Student: Which surface does this nanobody cover? The target is an ATP-cone domain-containing protein from the Microgenomates group.

Target sequence: MRGVYNVKKKSGMTEPFDRSKVAGGVVRAGGTAEIAEQVATEVEAWLPTAAVDETVEAEQIRLKVIEVLKQIDPATAASFEAFKKVAEAGGV

Starting nanobody: QVQLQESGGGLVQAGGSLRLSCAASGSTSGIYGMGWYRQAPGKEREQVAGIFGRSRTYYADSVKGRFTISRDNDTVYLQMNSLKPEDTAVYYCAAIVLLSSGSSEATPYWGQGTQVTVSS

Predicted structure:
């Protein structure tokens, strides 16, 4: 991986991509540490294909997390999606 | 439809303990996870603890070692020890109900909340 990727939040603010935030979100939804790490790794590997000017929108990351979870732990994917409506006031 | 009823809140001095309970009723067979959130005045609601599937648990860093979540059928408990004034908040029970077995779709349900006040 060549560069640093940035995340554009709903607020319009940007911050560096932090894979631990991805893993944390998975754990909060009920995923095991192993599943959370796998999701974080797959999201990180996907960033080069999704980014425009090394930037990815937070919602794109959220949708990718759901996509990956649906394949490996559907119940955690469901829990993560359900929190989408509650957490949208606070962002990813 | 799932209904959640919290109980066990109250006023306690710092260092004390409380045990919160949340009983789920209605169509409860699809409950995948249950948990506790809290909201202090002027702050955003935050997840405190969750219990998912058979026994997977989550705790916020601020409560690890002091709070213990457990579940007995459709009732979830939060044992809160070594309480601090910073734990003062309205505590909300939540449940995540799967649409069907093996589903990746779910509906969240919320209780009405119970006040916990920790005095110094």
């Amino acid at each position: 991986m060549r560069g640093v990727y940035n995340v554009k939040k709903k607020s319009g603010m940007t911050e560096p991509f932090d894979r631990s935030k991805v893993a944390g979100g998975v754990v909060r939804a009920g995923g095991t540490a192993e599943i959370a790490e796998q999701v974080a790794t797959e999201v990180e590997a996907w960033l080069p294909t999704a980014a425009v000017d090394e930037t990815v929108e937070a919602e794109q990351i959220r949708l990718k997390v759901i996509e990956v979870l649906k394949q490996i732990d559907p119940a955690t994917a469901a829990s993560f999606e359900a929190f989408k409506k509650v957490a949208e006031a606070g962002g990813v | 439809q799932v209904q959640l009823q919290e109980s066990g809140g109250g006023l306690v001095q710092a260092g004390g303990s409380l045990r919160l309970s949340c009983a789920a009723s209605g169509s409860t067979s699809g409950i995948y996870g249950m948990g506790w959130y809290r909201q202090a005045p002027g702050k955003e609601r935050e997840q405190v603890a969750g219990i998912f599937g058979r026994s997977r648990t989550y705790y916020a860093d601020s409560v690890k070692g002091r709070f213990t979540i457990s579940r007995d059928n459709d009732t979830v408990y939060l044992q809160m020890n070594s309480l601090k004034p910073e734990d003062t908040a309205v505590y909300y029970c939540a449940a995540i109900v799967l649409l069907s077995s093996g589903s990746s779709e779910a509906t969240p349900y919320w209780g009405q909340g119970t006040q916990v006040t920790v005095s110094s």

Tutor: It covers a helix end and loop, target residues V27 to T32, and a neighboring alanine-rich helical surface from K70 to V86. Numbering runs sequentially along each chain, with no antibody scheme. All structures and outcomes here are computed predictions, and no binding has been measured.

Student: Each variant is built on the best design so far, the incumbent, and compared with it. What does Y32T+R56Q+S103V do to the nanobody?

Tutor: It is predicted to diminish binding sharply, leaving no reliable pose. In the binder's CDR1, Y32 rests on target A75 and S79 and hydrogen-bonds to T76. In CDR2, R56 bonds to the target's G30 backbone, while S103 in CDR3 only grazes the helix. Threonine and glutamine are shorter and may fail to reach.

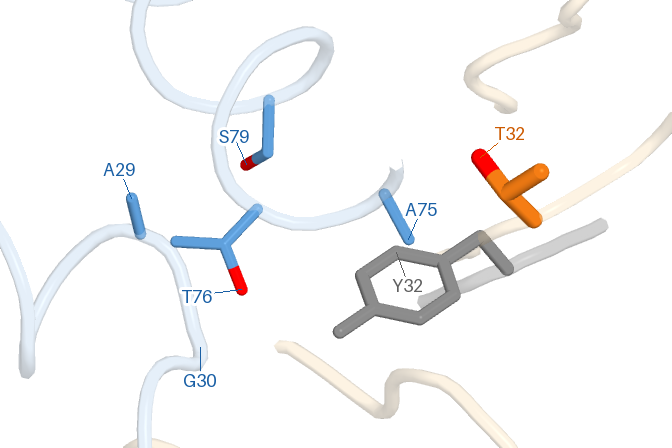
Y32T beside target A75, T76 and S79, with the old side chain gray, the new one orange and target residues blue. These views use one predicted model apiece and draw its polar contacts as dashes; the text goes by what most predictions agree on, which may be fewer bonds.

Student: What about Y32A+F52L?

Tutor: Predicted affinity is far lower. Binder F52, in CDR2, lies against target A29 and G30, small residues that let a flat ring approach the backbone. This variant removes both that ring and the one at 32, which may be why it finds no convincing placement.

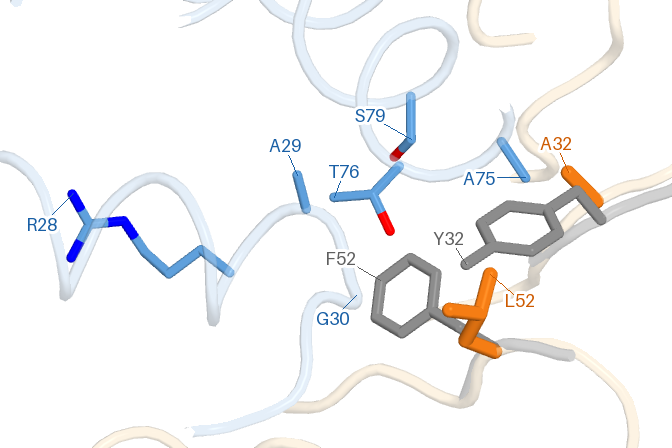
F52L and Y32A, overlaid on the incumbent's pose, near target A29, G30, A75 and S79.

Student: And Y32M+F52Y+G102I?

Tutor: That ranks far lower, with the pose unresolved. Methionine replaces a rigid ring with a flexible chain, tyrosine adds a hydroxyl near the target loop, and isoleucine adds bulk where CDR3 brushes target P74. Any of these could be responsible.

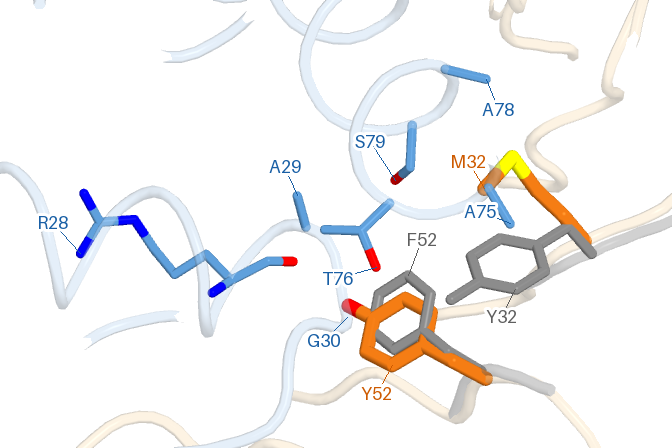
F52Y and Y32M, overlaid on the incumbent's pose, near target A29, G30, A75 and T76.

Student: How does F52H+G53N fare?

Tutor: The modelled interface deteriorates, though less severely, and the pose is uncertain. Histidine keeps a ring for target A29 and G30, but a smaller, more polar one. Binder G53 has no steady contact, so its replacement might act through the shape of CDR2.

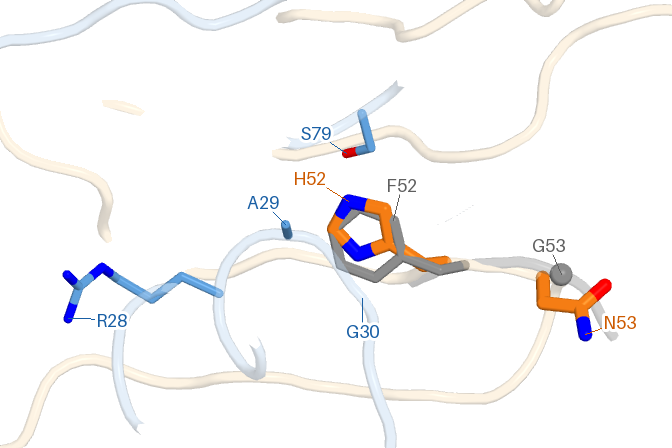
F52H and G53N near target R28, A29 and G30.

Student: What happens with Y32N+F52L?

Tutor: It is predicted to be strongly deleterious, and no dependable pose emerges. Asparagine can hydrogen-bond, but probably cannot cover target A75 and S79 as tyrosine does. Leucine accompanies it, so the two effects remain entangled.

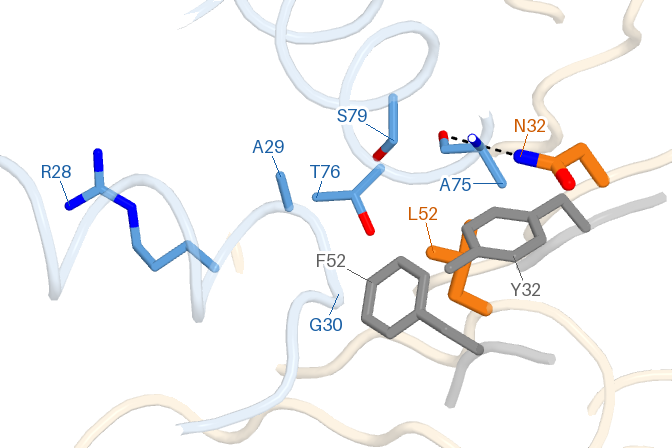
F52L and Y32N near target A29, G30, A75, T76 and S79.

Student: And F52V+Y58L+I96N?

Tutor: Predicted affinity is much lower, with no settled pose. Binder Y58, in CDR2, leans on target R28, and I96, in CDR3, fits against S79, A82 and F83. Losing two rings while making a hydrophobic contact polar plausibly weakens both halves of the site.

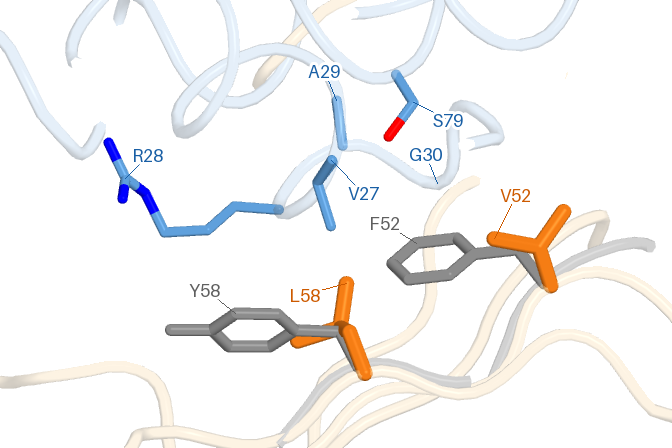
F52V and Y58L, overlaid on the incumbent's pose, near target R28, A29 and G30.

Student: What does Y32R+S103D+S104H give?

Tutor: A design that ranks far lower and cannot be placed reliably. Binder S104, in CDR3, sits against target K70 and P74, where histidine may be too large. The charges at 32 and 103 would also face a mostly uncharged patch around target A75.

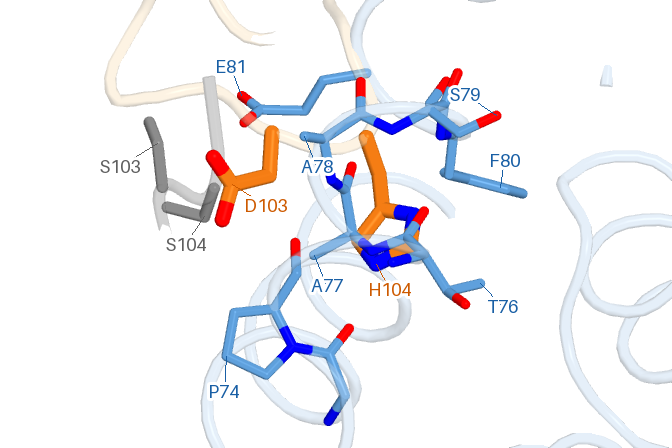
S104H and S103D, overlaid on the incumbent's pose, near target D73, P74 and A78.

Student: How about Y32F+Y58F?

Tutor: This is predicted to boost binding and becomes the incumbent. Both rings stay, each without its hydroxyl. Binder F32 gives up the hydrogen bond to target T76 but nestles against A75, T76 and S79, and F58 still meets R28. Binder S104 loses its contact with P74. The hydrogen bond appears dispensable, although neither mutation can be credited alone.

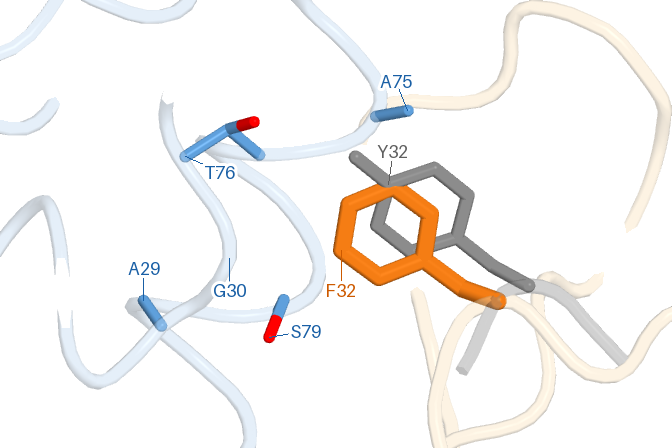
Y32F beside target A75, T76 and S79.

Student: From there, what does F32I+R56L do?

Tutor: The modelled interface deteriorates badly, with no clear pose. Isoleucine is hydrophobic but lacks the broad face that F32 lays on the helix. Leucine's side chain cannot make R56's hydrogen bond to the target G30 backbone. Greasiness alone seems insufficient.

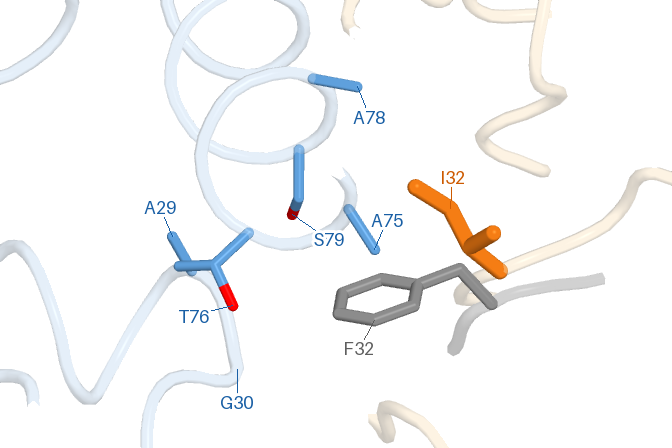
F32I beside target A75, T76 and S79.

Student: And F52I+F58Y+S104L?

Tutor: It ranks much lower, and its placement is unresolved. Tyrosine at 58 was compatible with the starting pose, so suspicion falls more on the ring lost from target A29 and G30, or on the extra bulk at binder 104, beside target K70.

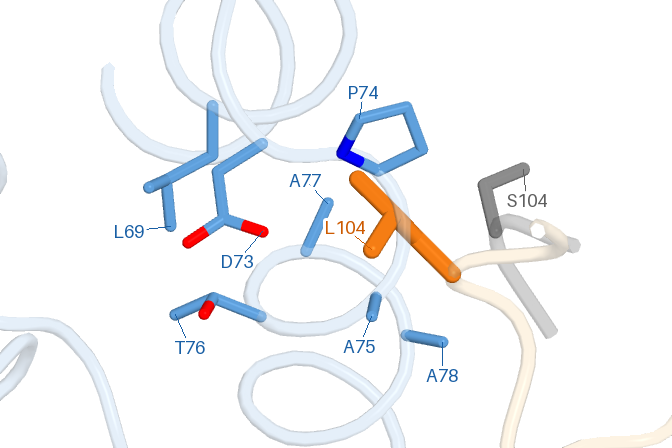
S104L, overlaid on the incumbent's pose, near target L69, D73 and P74.

Student: What about F32Y+F52I?

Tutor: Predicted affinity is far lower, again without a trustworthy pose. Since F32Y merely restores the starting residue, F52I is the likelier cause. A branched side chain may fit poorly over target A29 and G30.

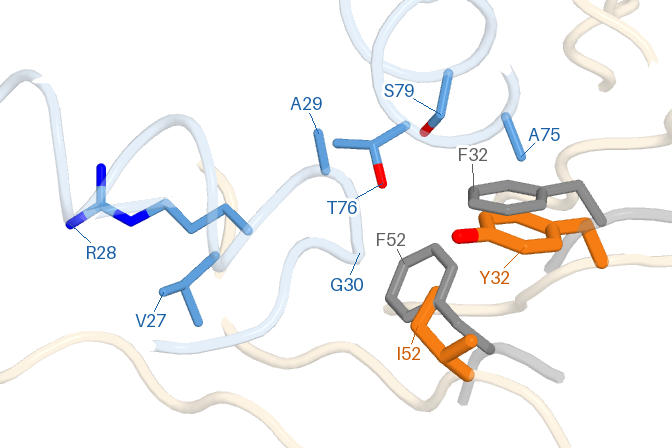
F32Y and F52I near target A29, G30, A75 and T76.

Student: How does L99A+A106G+T107E fare?

Tutor: The modelled interface improves, and all three CDR3 mutations carry forward. Binder 99 has no steady contact before or after. Where A106 pressed on target A78, glycine only skims A78, A82 and K85. E107 now grazes K85, so charge attraction may help, though that is unproven. Binder S104 regains target P74 while I96 loses A82, suggesting that the loop resettles.

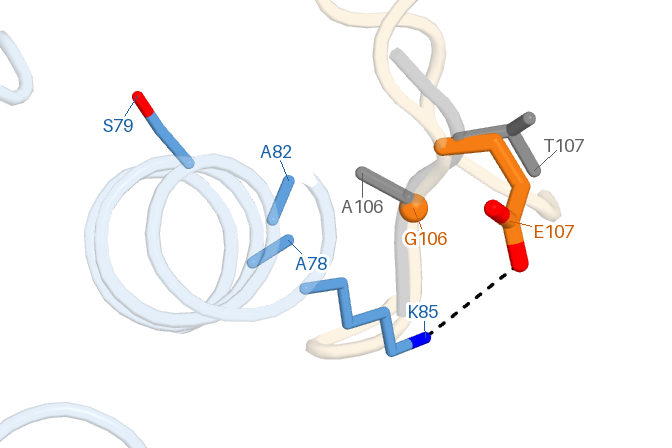
A106G and T107E near target A78, A82 and K85.

Student: And F52V+I96M+S103F?

Tutor: That is predicted to diminish binding greatly, and no firm pose remains. The ring over target A29 and G30 disappears, the contact with S79 and F83 passes to a more flexible chain, and a large ring arrives near P74. Their shares cannot be separated.

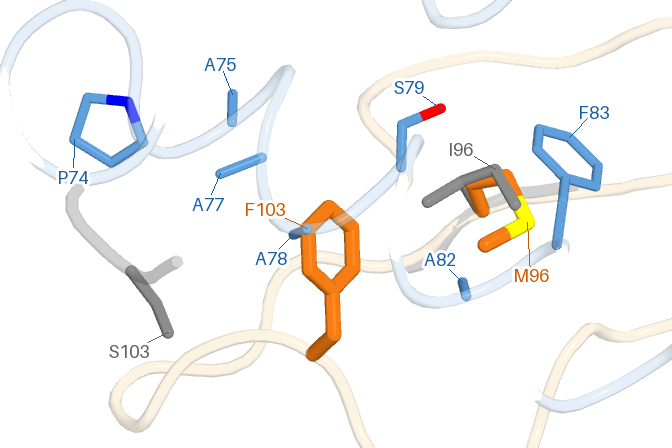
S103F and I96M, overlaid on the incumbent's pose, near target P74, S79 and F83.

Student: What does S104G+P108I do?

Tutor: It ranks lower. Binder G104 loses serine's contacts with target K70 and P74 and just brushes A78. I108 keeps proline's contacts with A82 and V86 and adds F83, while binder L98 gains A78. Added contacts do not guarantee a gain: losing the serine contacts, or loosening CDR3 by adding glycine and removing proline, may cost more.

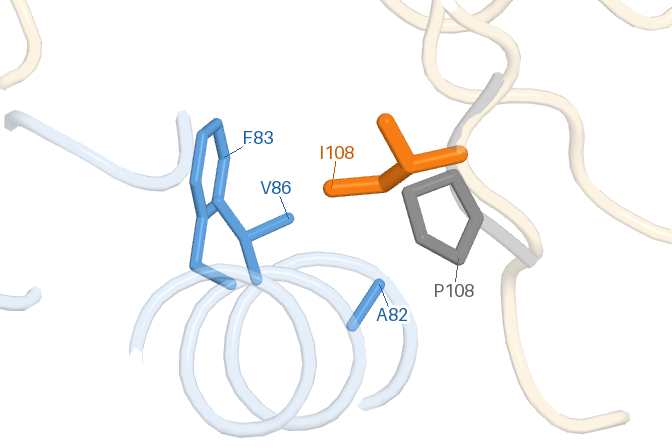
P108I beside target A82, F83 and V86.

Student: How about F32R+F52M?

Tutor: The pair is predicted to be highly deleterious, with no credible pose. Flexible chains replace the rings against target A75 and A29, and arginine brings a charge with no obvious partner there.

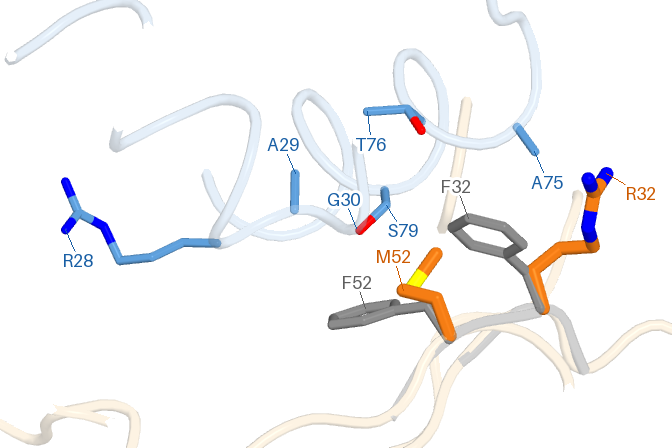
F32R and F52M, overlaid on the incumbent's pose, near target A29, G30, A75 and S79.

Student: And R56Y+L98V+G102D?

Tutor: Predicted affinity is much lower and the pose is indeterminate. Tyrosine may not reproduce arginine's bond to the target G30 backbone or its contact with target T32. Valine shortens the CDR3 side chain touching A75, and aspartate puts a charge near P74.

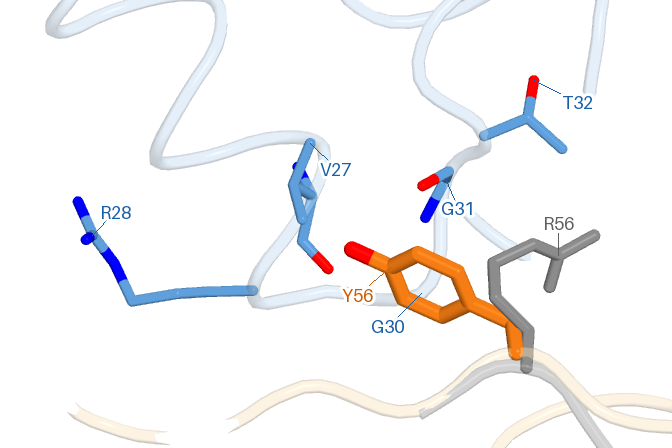
R56Y, overlaid on the incumbent's pose, near target G30, G31 and T32.

Student: What happens with S104L+G106R?

Tutor: The modelled interface deteriorates severely, leaving no dependable placement. Two small CDR3 residues close to the target become large, so crowding is plausible. Arginine at 106 might also be repelled by target K85.

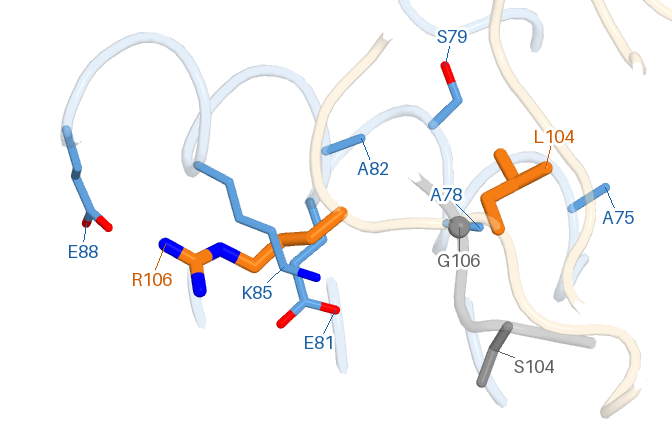
S104L and G106R, overlaid on the incumbent's pose, near target A78, E81, A82 and K85.

Student: And G30N+G53D in the binder?

Tutor: It is predicted to be beneficial and becomes the incumbent. Neither position, in CDR1 and CDR2 respectively, touches the target steadily before or after, so contacts do not explain the gain. Replacing glycines might steady the loops, but G53N was part of a variant that ranked lower, so that remains a guess.

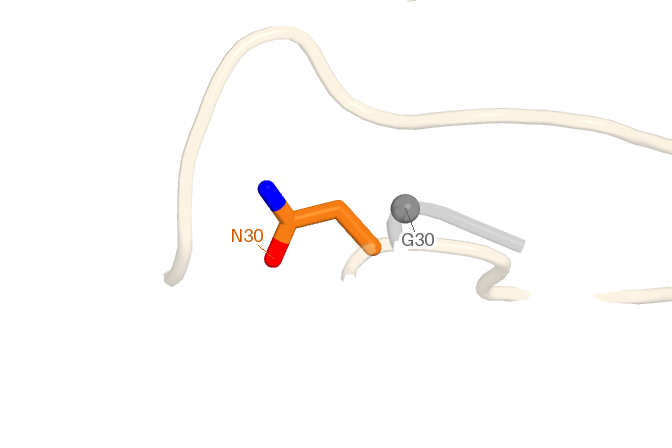
The binder's G30N mutation, with no target residue close enough to be drawn.

Student: Which design is best overall?

Tutor: That one, carrying G30N+Y32F+G53D+Y58F+L99A+A106G+T107E. It ranks far higher than the start, with moderate confidence in its predicted interface.

Final nanobody: QVQLQESGGGLVQAGGSLRLSCAASGSTSNIFGMGWYRQAPGKEREQVAGIFDRSRTFYADSVKGRFTISRDNDTVYLQMNSLKPEDTAVYYCAAIVLASSGSSEGEPYWGQGTQVTVSS

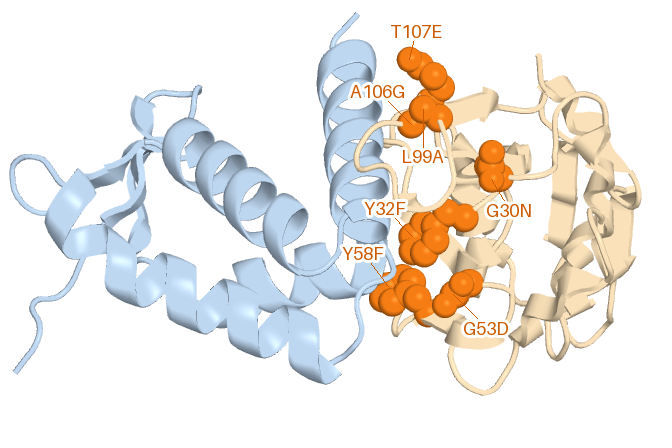
The final complex, with the target pale blue, the binder pale orange and side chains that differ from the start as orange spheres.

Student: So what does this target want from a binder?

Tutor: The predictions favor aromatic rings against its small residues: phenylalanine at binder 32 over target A75, T76 and S79, and at 52 over A29 and G30. Another ring, F58, meets target R28, and binder R56 hydrogen-bonds to the target G30 backbone.

Along the helical surface, they favor keeping hydrophobic I96, L98 and P108 against target S79, A75 and A82, small residues at binder 104 and 106, and possibly an acid at 107 near target K85. Framework residues Y37 and W110 cover target F83 and V86, and Q47 bonds to the R28 backbone, though none of these three is varied.

They disfavor nonaromatic residues at 32, replacing F52 or R56, and bulky side chains at 102 to 104 or 106. Because every variant combines mutations, these are patterns across designs, and no single position's effect is isolated.